Editing a minibinder against a glutaredoxin domain-containing protein

The target was a glutaredoxin domain-containing protein, possibly just one domain of it: MTNVATVYSTTTCPYCTMMKNYLTEQNIEFEEVLLTTEEEKKKLVEETGQMGVPQTKLNGKWILGFNPEAVQEALKG

The starting binder was an 82-residue miniprotein: SYSPRERLRAATADVYRLLRIKSEEQRRVLIRIVRRIMRNPLSSREIFALVRRNAHKIDAEVKNHIYAFWYAMKLVRKEEAQ

Predicted starting complex, target first:
């Protein structure tokens, strides 16, 4: 079964780059959604309750910020 | 994209920021773990256990920045070993 994550990011985000590197290293396929407007950012905050990036959805679970342990827990699903 | 050293610089700056704003208890944990990471490479199992053991003393922000610092150091060390 292929795990596909969605990484919400911005263009100038070192931790977003770090999360993408981590997912690649772990062989987790992912799509990136670049947040380019304030409307897009607001919608994300409304869903997750958190500001900032990266925010990663994997196997129905949200991972806020850079958290490799949460990534591994989501994979156990 | 950001190089390993650029990511480490960002993570280090955030450690210094957290040291200025967090409680003494959180600062002590942050300093101890960052020093441990700097001293020797830690496996994923080791860092997860270390953070879990201290989870009741630190908030989510401190926890995530510990992970960011650890991973940034791992990438720099990997680059230097090549």

All the structures and binding outcomes described here came from computational prediction, and none was measured.

The first variant, Arg52→Lys in the binder's third helix, left predicted affinity about the same. Arginine had formed a salt bridge with target Glu69, whereas the shorter lysine made no steady contact, which suggested that the bridge contributed little. The starting design remained the parent, the design on which the next edit was made.

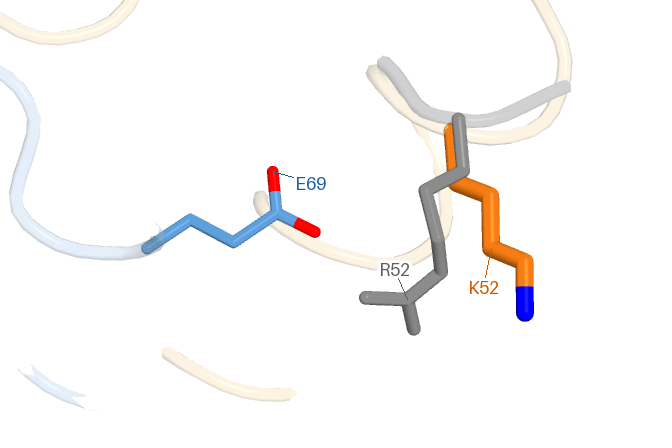
Arg52→Lys beside target Glu69, with the old side chain in gray, the new one in orange and target residues in blue. Dashes in these pictures mark polar contacts in a single prediction; the text follows the consensus of the predictions, so the two can differ.

Tyr2→Pro, in the binder's opening loop, came out level with the parent in the prediction. Tyrosine had rested against target Pro14 and Thr17, and proline found no lasting partner. Binder Arg7, Ala10 and Tyr67 also lost some packing, while binder Asn64 gained contact with target Gly65. The loop's contacts seemed dispensable, and the edit was not kept.

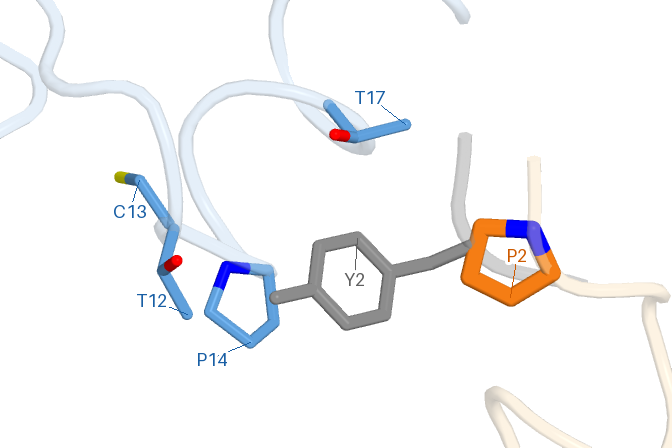
Tyr2→Pro with target Thr12, Cys13, Pro14 and Thr17.

Tyr67→Asn, in the binder's fourth helix, was predicted to impair binding severely. The tyrosine had lain along target Phe66, Asn67, Pro68 and Glu69 and hydrogen-bonded to that glutamate. Asparagine bonded to the backbone of target Phe66 but packed against only Phe66 and Pro68, and binder Asn64 lost its hydrogen bond to the backbone of target Leu64. A small polar side chain probably covered this partly nonpolar surface too poorly, so tyrosine stayed.

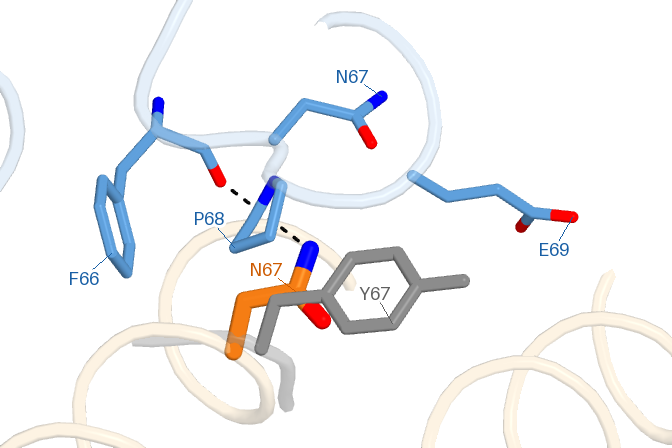
Tyr67→Asn with target Phe66, Asn67, Pro68 and Glu69.

A variant combining Phe48→Asn in the third helix with Leu75→Tyr in the fourth came out far behind in the prediction. Phenylalanine had covered target Pro68, Glu69 and Gln72, while asparagine only grazed Glu69. Leucine had just brushed target Asn21, and its replacement packed against and hydrogen-bonded to target Glu25. Losing the phenyl ring was a plausible cause, though neither edit was tested alone. Both were dropped.

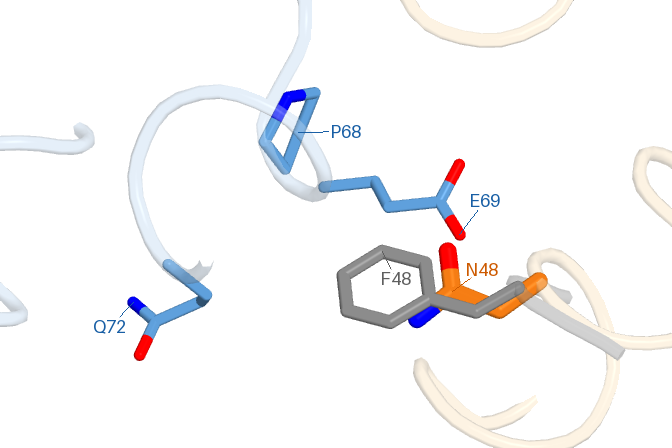
Phe48→Asn with target Pro68, Glu69 and Gln72.

With Lys63→Arg in the fourth helix, predicted affinity increased. Both side chains made only glancing contact with target Asn67, and the one other change was that binder Ala10 stopped packing against target Pro14. The contacts did not explain the gain. This variant became the parent.

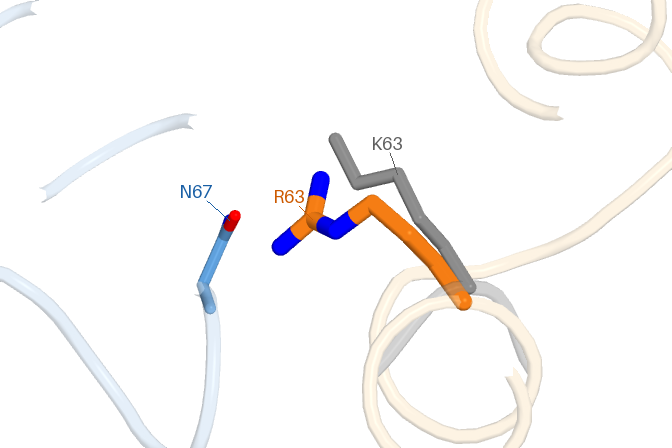
Lys63→Arg beside target Asn67.

Ile21→Glu in the first helix, together with Glu25→Leu in the second, outperformed the parent in silico. Neither binder position made steady contact with the target before or after. An effect on the binder's own fold was conceivable, but the interface offered no explanation, and the credit could not be divided. Both edits were carried forward alongside Arg63.

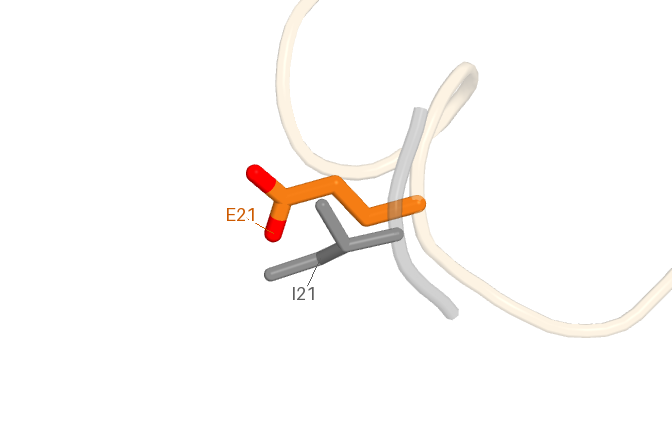
Ile21→Glu on the binder, with no target residue near enough to be drawn.

Asn64→Tyr, in the fourth helix, was predicted to diminish binding sharply. Asparagine had hydrogen-bonded to the backbone of target Leu64 and lain against target Phe66. The tyrosine could not be placed with confidence, so its contacts were unknown. Its ring may have been too bulky for a position so near the target's backbone. The parent kept asparagine.

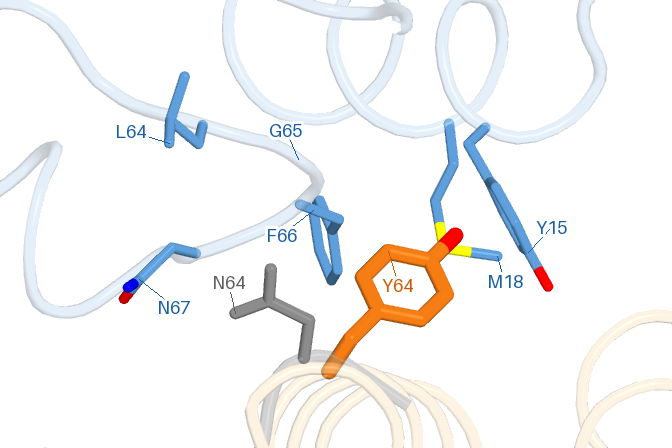
Asn64→Tyr with target Tyr15, Met18 and the stretch from Leu64 to Asn67.

Asn64→Leu paired with the neighbouring His65→Ile made little difference to predicted binding. Leucine gave up asparagine's backbone hydrogen bond and touched target Asn67 in place of Phe66, while isoleucine sat against target Tyr15 as histidine had. Binder Tyr2 picked up target Thr12 and Cys13, and binder Arg7 picked up target Thr17. The hydrogen bond thus seemed replaceable, at least in this pairing, which pointed to size or shape as tyrosine's problem. Neither edit was kept.

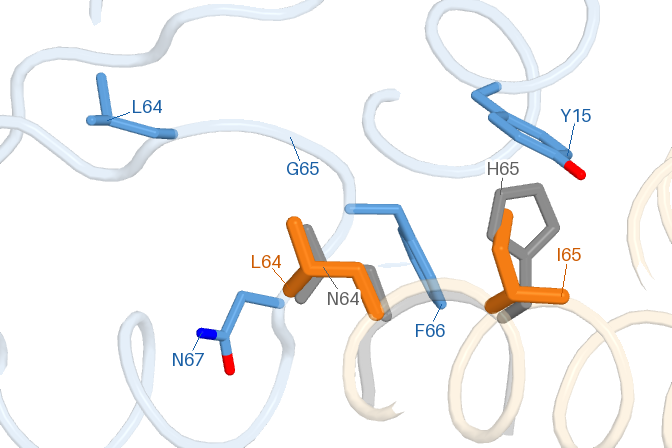
Asn64→Leu and His65→Ile with target Tyr15, Leu64, Gly65, Phe66 and Asn67.

Arg7→Leu, in the first helix, was predicted to boost binding greatly. In the parent, arginine had only skimmed target Thr17, Met18 and Asn21. Leucine settled against Pro14, Thr17 and Met18 on the same target helix, while binder Tyr2 gained target Cys13 and binder Ala10 regained target Pro14. Proline, methionine and the methyl group of threonine offer a largely nonpolar surface, which probably suited a compact hydrophobic side chain better than a long charged one. Leu7 joined the parent.

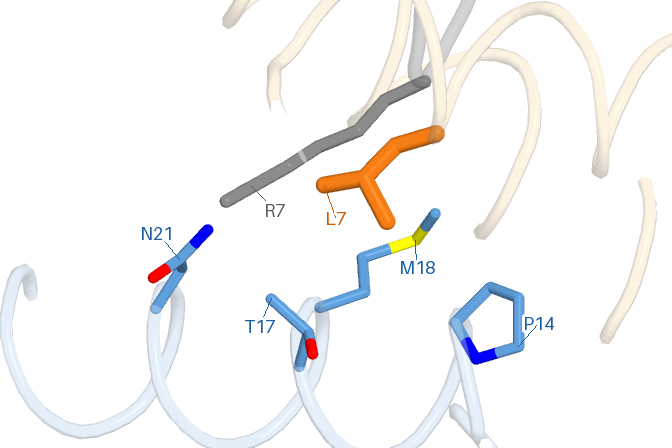
Arg7→Leu with target Pro14, Thr17, Met18 and Asn21.

After Tyr71→Ile in the fourth helix, predicted affinity decreased. Tyrosine had spanned target Met18, Asn21, Tyr22, Glu25 and Phe66, with hydrogen bonds to Glu25 and the backbone of Asn21. Isoleucine reached only Tyr22. New hydrogen bonds appeared at binder Tyr2 and Ser44, but the binder's Arg52 salt bridge and Asn64 hydrogen bond disappeared. The short, branched side chain apparently lacked the reach and polar tip for this site, and it was discarded.

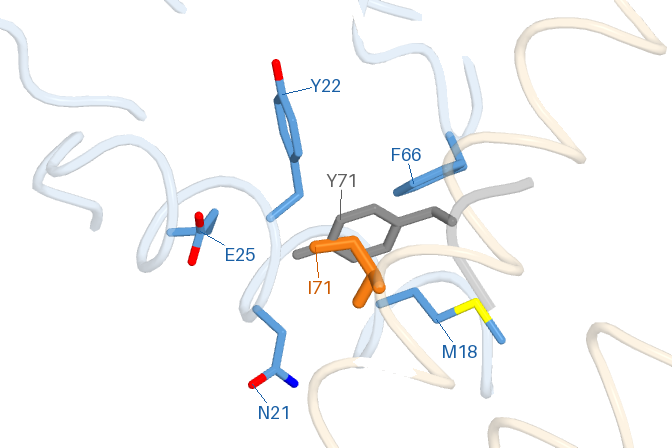
Tyr71→Ile with target Met18, Asn21, Tyr22, Glu25 and Phe66.

Arg52→Lys, repeated on the current parent, again left predicted binding essentially unchanged. This time lysine preserved the salt bridge with target Glu69, though not arginine's packing against it. Similar outcomes with and without the bridge supported a minor role for that pairing. Arginine stayed.

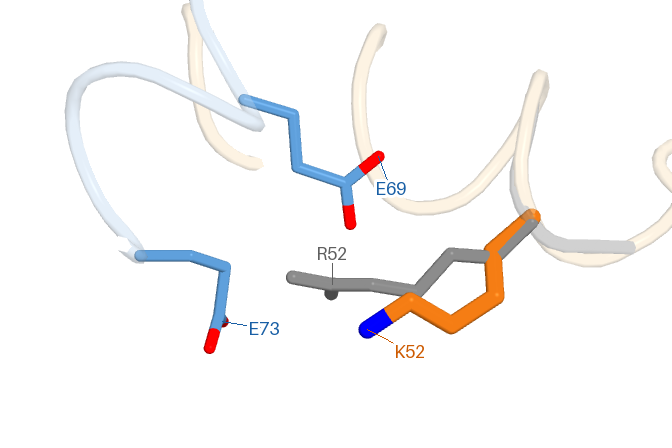
Arg52→Lys with target Glu69 and Glu73.

Arg63→Val and Ala68→Glu, both in the fourth helix, together roughly matched the parent in silico. Valine, like arginine, hardly reached target Asn67. Glutamate kept alanine's contacts with target Tyr15 and Met18 and added Phe66, perhaps through the nonpolar stem of its side chain. Target Tyr15 gained contacts with binder Ala10 and Ala11 but lost binder His65, and binder Asn64 came away from target Phe66. Gains and losses may have cancelled, and the parent was retained.

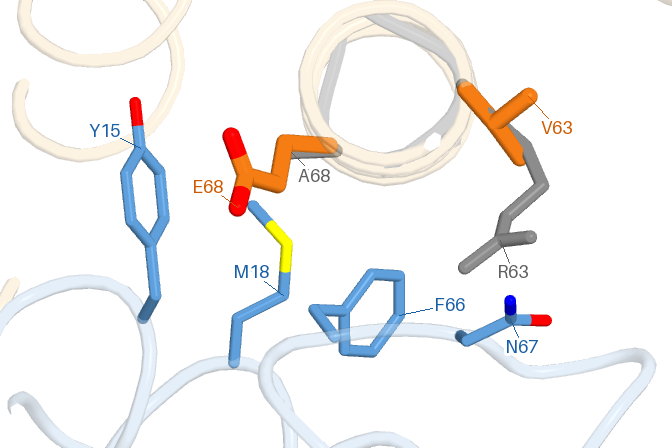
Ala68→Glu and Arg63→Val with target Tyr15, Met18, Phe66 and Asn67.

Tyr67→Leu had no appreciable effect on predicted affinity and was not adopted. Leucine held on to target Asn67 and Pro68 but lost tyrosine's contacts with Phe66 and Glu69, including the hydrogen bond. Target Phe66 now met binder Ala68 instead of binder Asn64. Set beside the large drop with asparagine at binder position 67, this suggested that hydrophobic bulk mattered more there than an aromatic ring or a hydroxyl group.

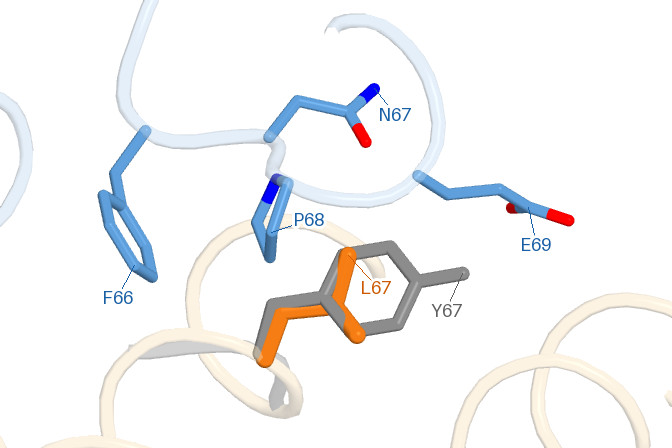
Tyr67→Leu with target Phe66, Asn67, Pro68 and Glu69.

The Tyr71→Arg variant finished about even with the parent in the prediction. Arginine still lay against target Met18, Tyr22 and Phe66, hydrogen-bonded to Asn21 and formed a salt bridge with Glu25. Binder Lys74 lost its own bridge to that glutamate, and binder Leu75 gained contact with target Asn21. A long carbon stem with a polar end seemed able to do both of tyrosine's jobs, as isoleucine had not. Tyrosine nevertheless remained.

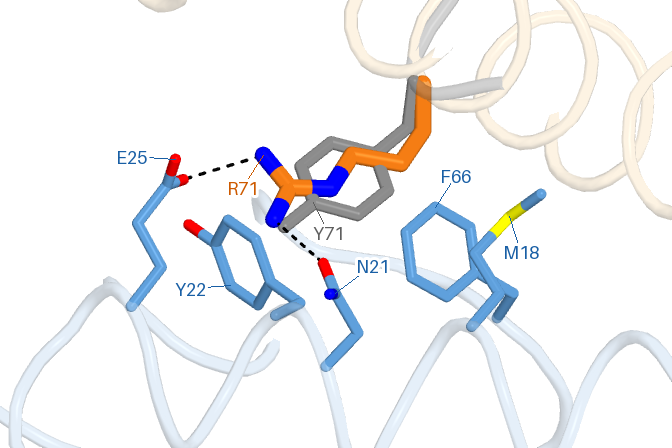
Tyr71→Arg with target Met18, Asn21, Tyr22, Glu25 and Phe66.

Leu7→Phe combined with Tyr71→Leu underperformed by a wide margin in silico. Phenylalanine touched target Thr17 and Met18 but missed Pro14, and binder Tyr2 and Ala10 lost packing nearby. Leucine at position 71 kept most of tyrosine's packing but neither its hydrogen bonds nor its contact with target Glu25. Gains elsewhere, including a salt bridge from binder Arg63 to target Glu69, did not compensate. A poorer fit at position 7, the missing polar tip at 71, or both could have been responsible. The pair was rejected.

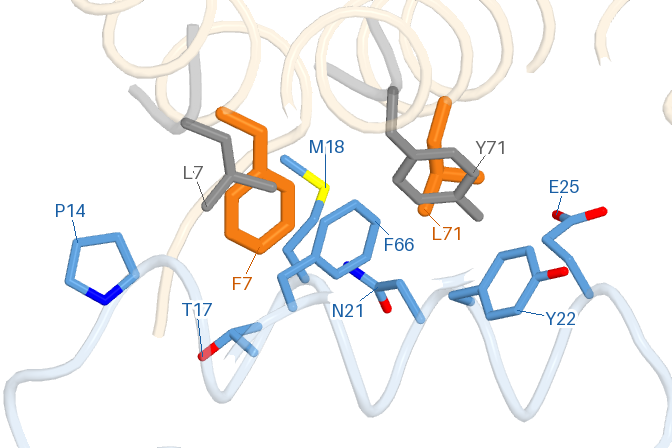
Tyr71→Leu and Leu7→Phe with target Pro14, Thr17, Met18, Asn21, Tyr22, Glu25 and Phe66.

With Arg35→Ile in the second helix, predicted affinity held steady. Neither side chain had a lasting contact with the target, consistent with a position outside the interface. The edit was not carried forward.

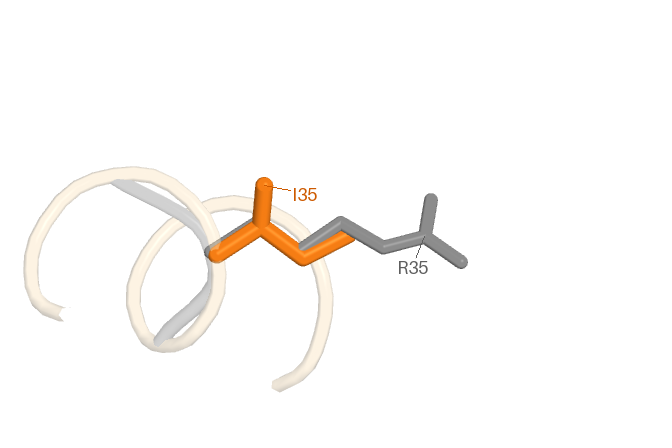
Arg35→Ile on the binder, with no target residue close enough to be shown.

Lys74→Arg, in the fourth helix, was predicted neither to improve nor to impair binding noticeably. Both residues formed a salt bridge with target Glu25, although binder Tyr71 no longer packed against that glutamate in the variant. Either positive side chain seemed adequate, and lysine stayed.

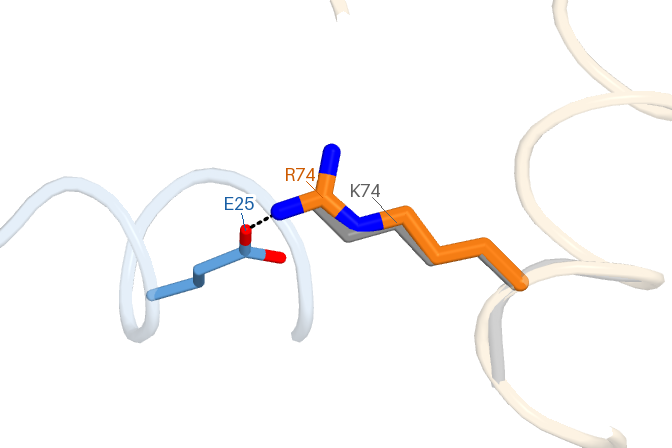
Lys74→Arg beside target Glu25.

The best design overall carried Arg7→Leu, Ile21→Glu, Glu25→Leu and Lys63→Arg. It came out far ahead of the starting binder in the prediction, and its interface was modelled with confidence. Its sequence was: SYSPRELLRAATADVYRLLREKSELQRRVLIRIVRRIMRNPLSSREIFALVRRNAHKIDAEVRNHIYAFWYAMKLVRKEEAQ

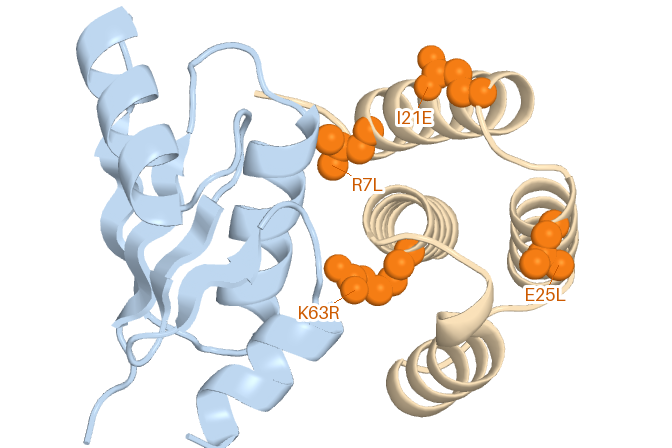
The whole final complex, with the target in pale blue, the binder in pale orange and the side chains that differ from the start as orange spheres.

Taken together, the predictions favored a binder that covered two neighbouring areas of the target: the helix running through Pro14, Met18 and Glu25, and the stretch from Leu64 to Gln72. On the first, they favored a compact hydrophobic residue at binder position 7, where leucine against target Pro14, Thr17 and Met18 gave the one large predicted gain. Binder position 71 did best with a long side chain that could both lie across target Met18, Tyr22 and Phe66 and offer a polar end to Asn21 and Glu25. Tyrosine and arginine served about equally.

On the second area, the predictions favored hydrophobic bulk over target Pro68, supplied by tyrosine or leucine at binder position 67 and probably by phenylalanine at 48, which was changed only as part of a pair. Binder position 64 accepted a medium-sized residue, either asparagine or, alongside Ile65, leucine. Lysine and arginine were interchangeable at binder positions 52 and 74, opposite target Glu69 and Glu25. Binder Arg63 and the binder's Glu21 and Leu25 pair were also favored, for reasons the contacts did not reveal.

The choices to avoid, as modelled, were asparagine at binder position 67, tyrosine at 64 and isoleucine at 71, along with the combinations of Asn48 with Tyr75 and Phe7 with Leu71. Well-fitted nonpolar packing generally appeared to count for more in predicted binding than any single salt bridge or hydrogen bond.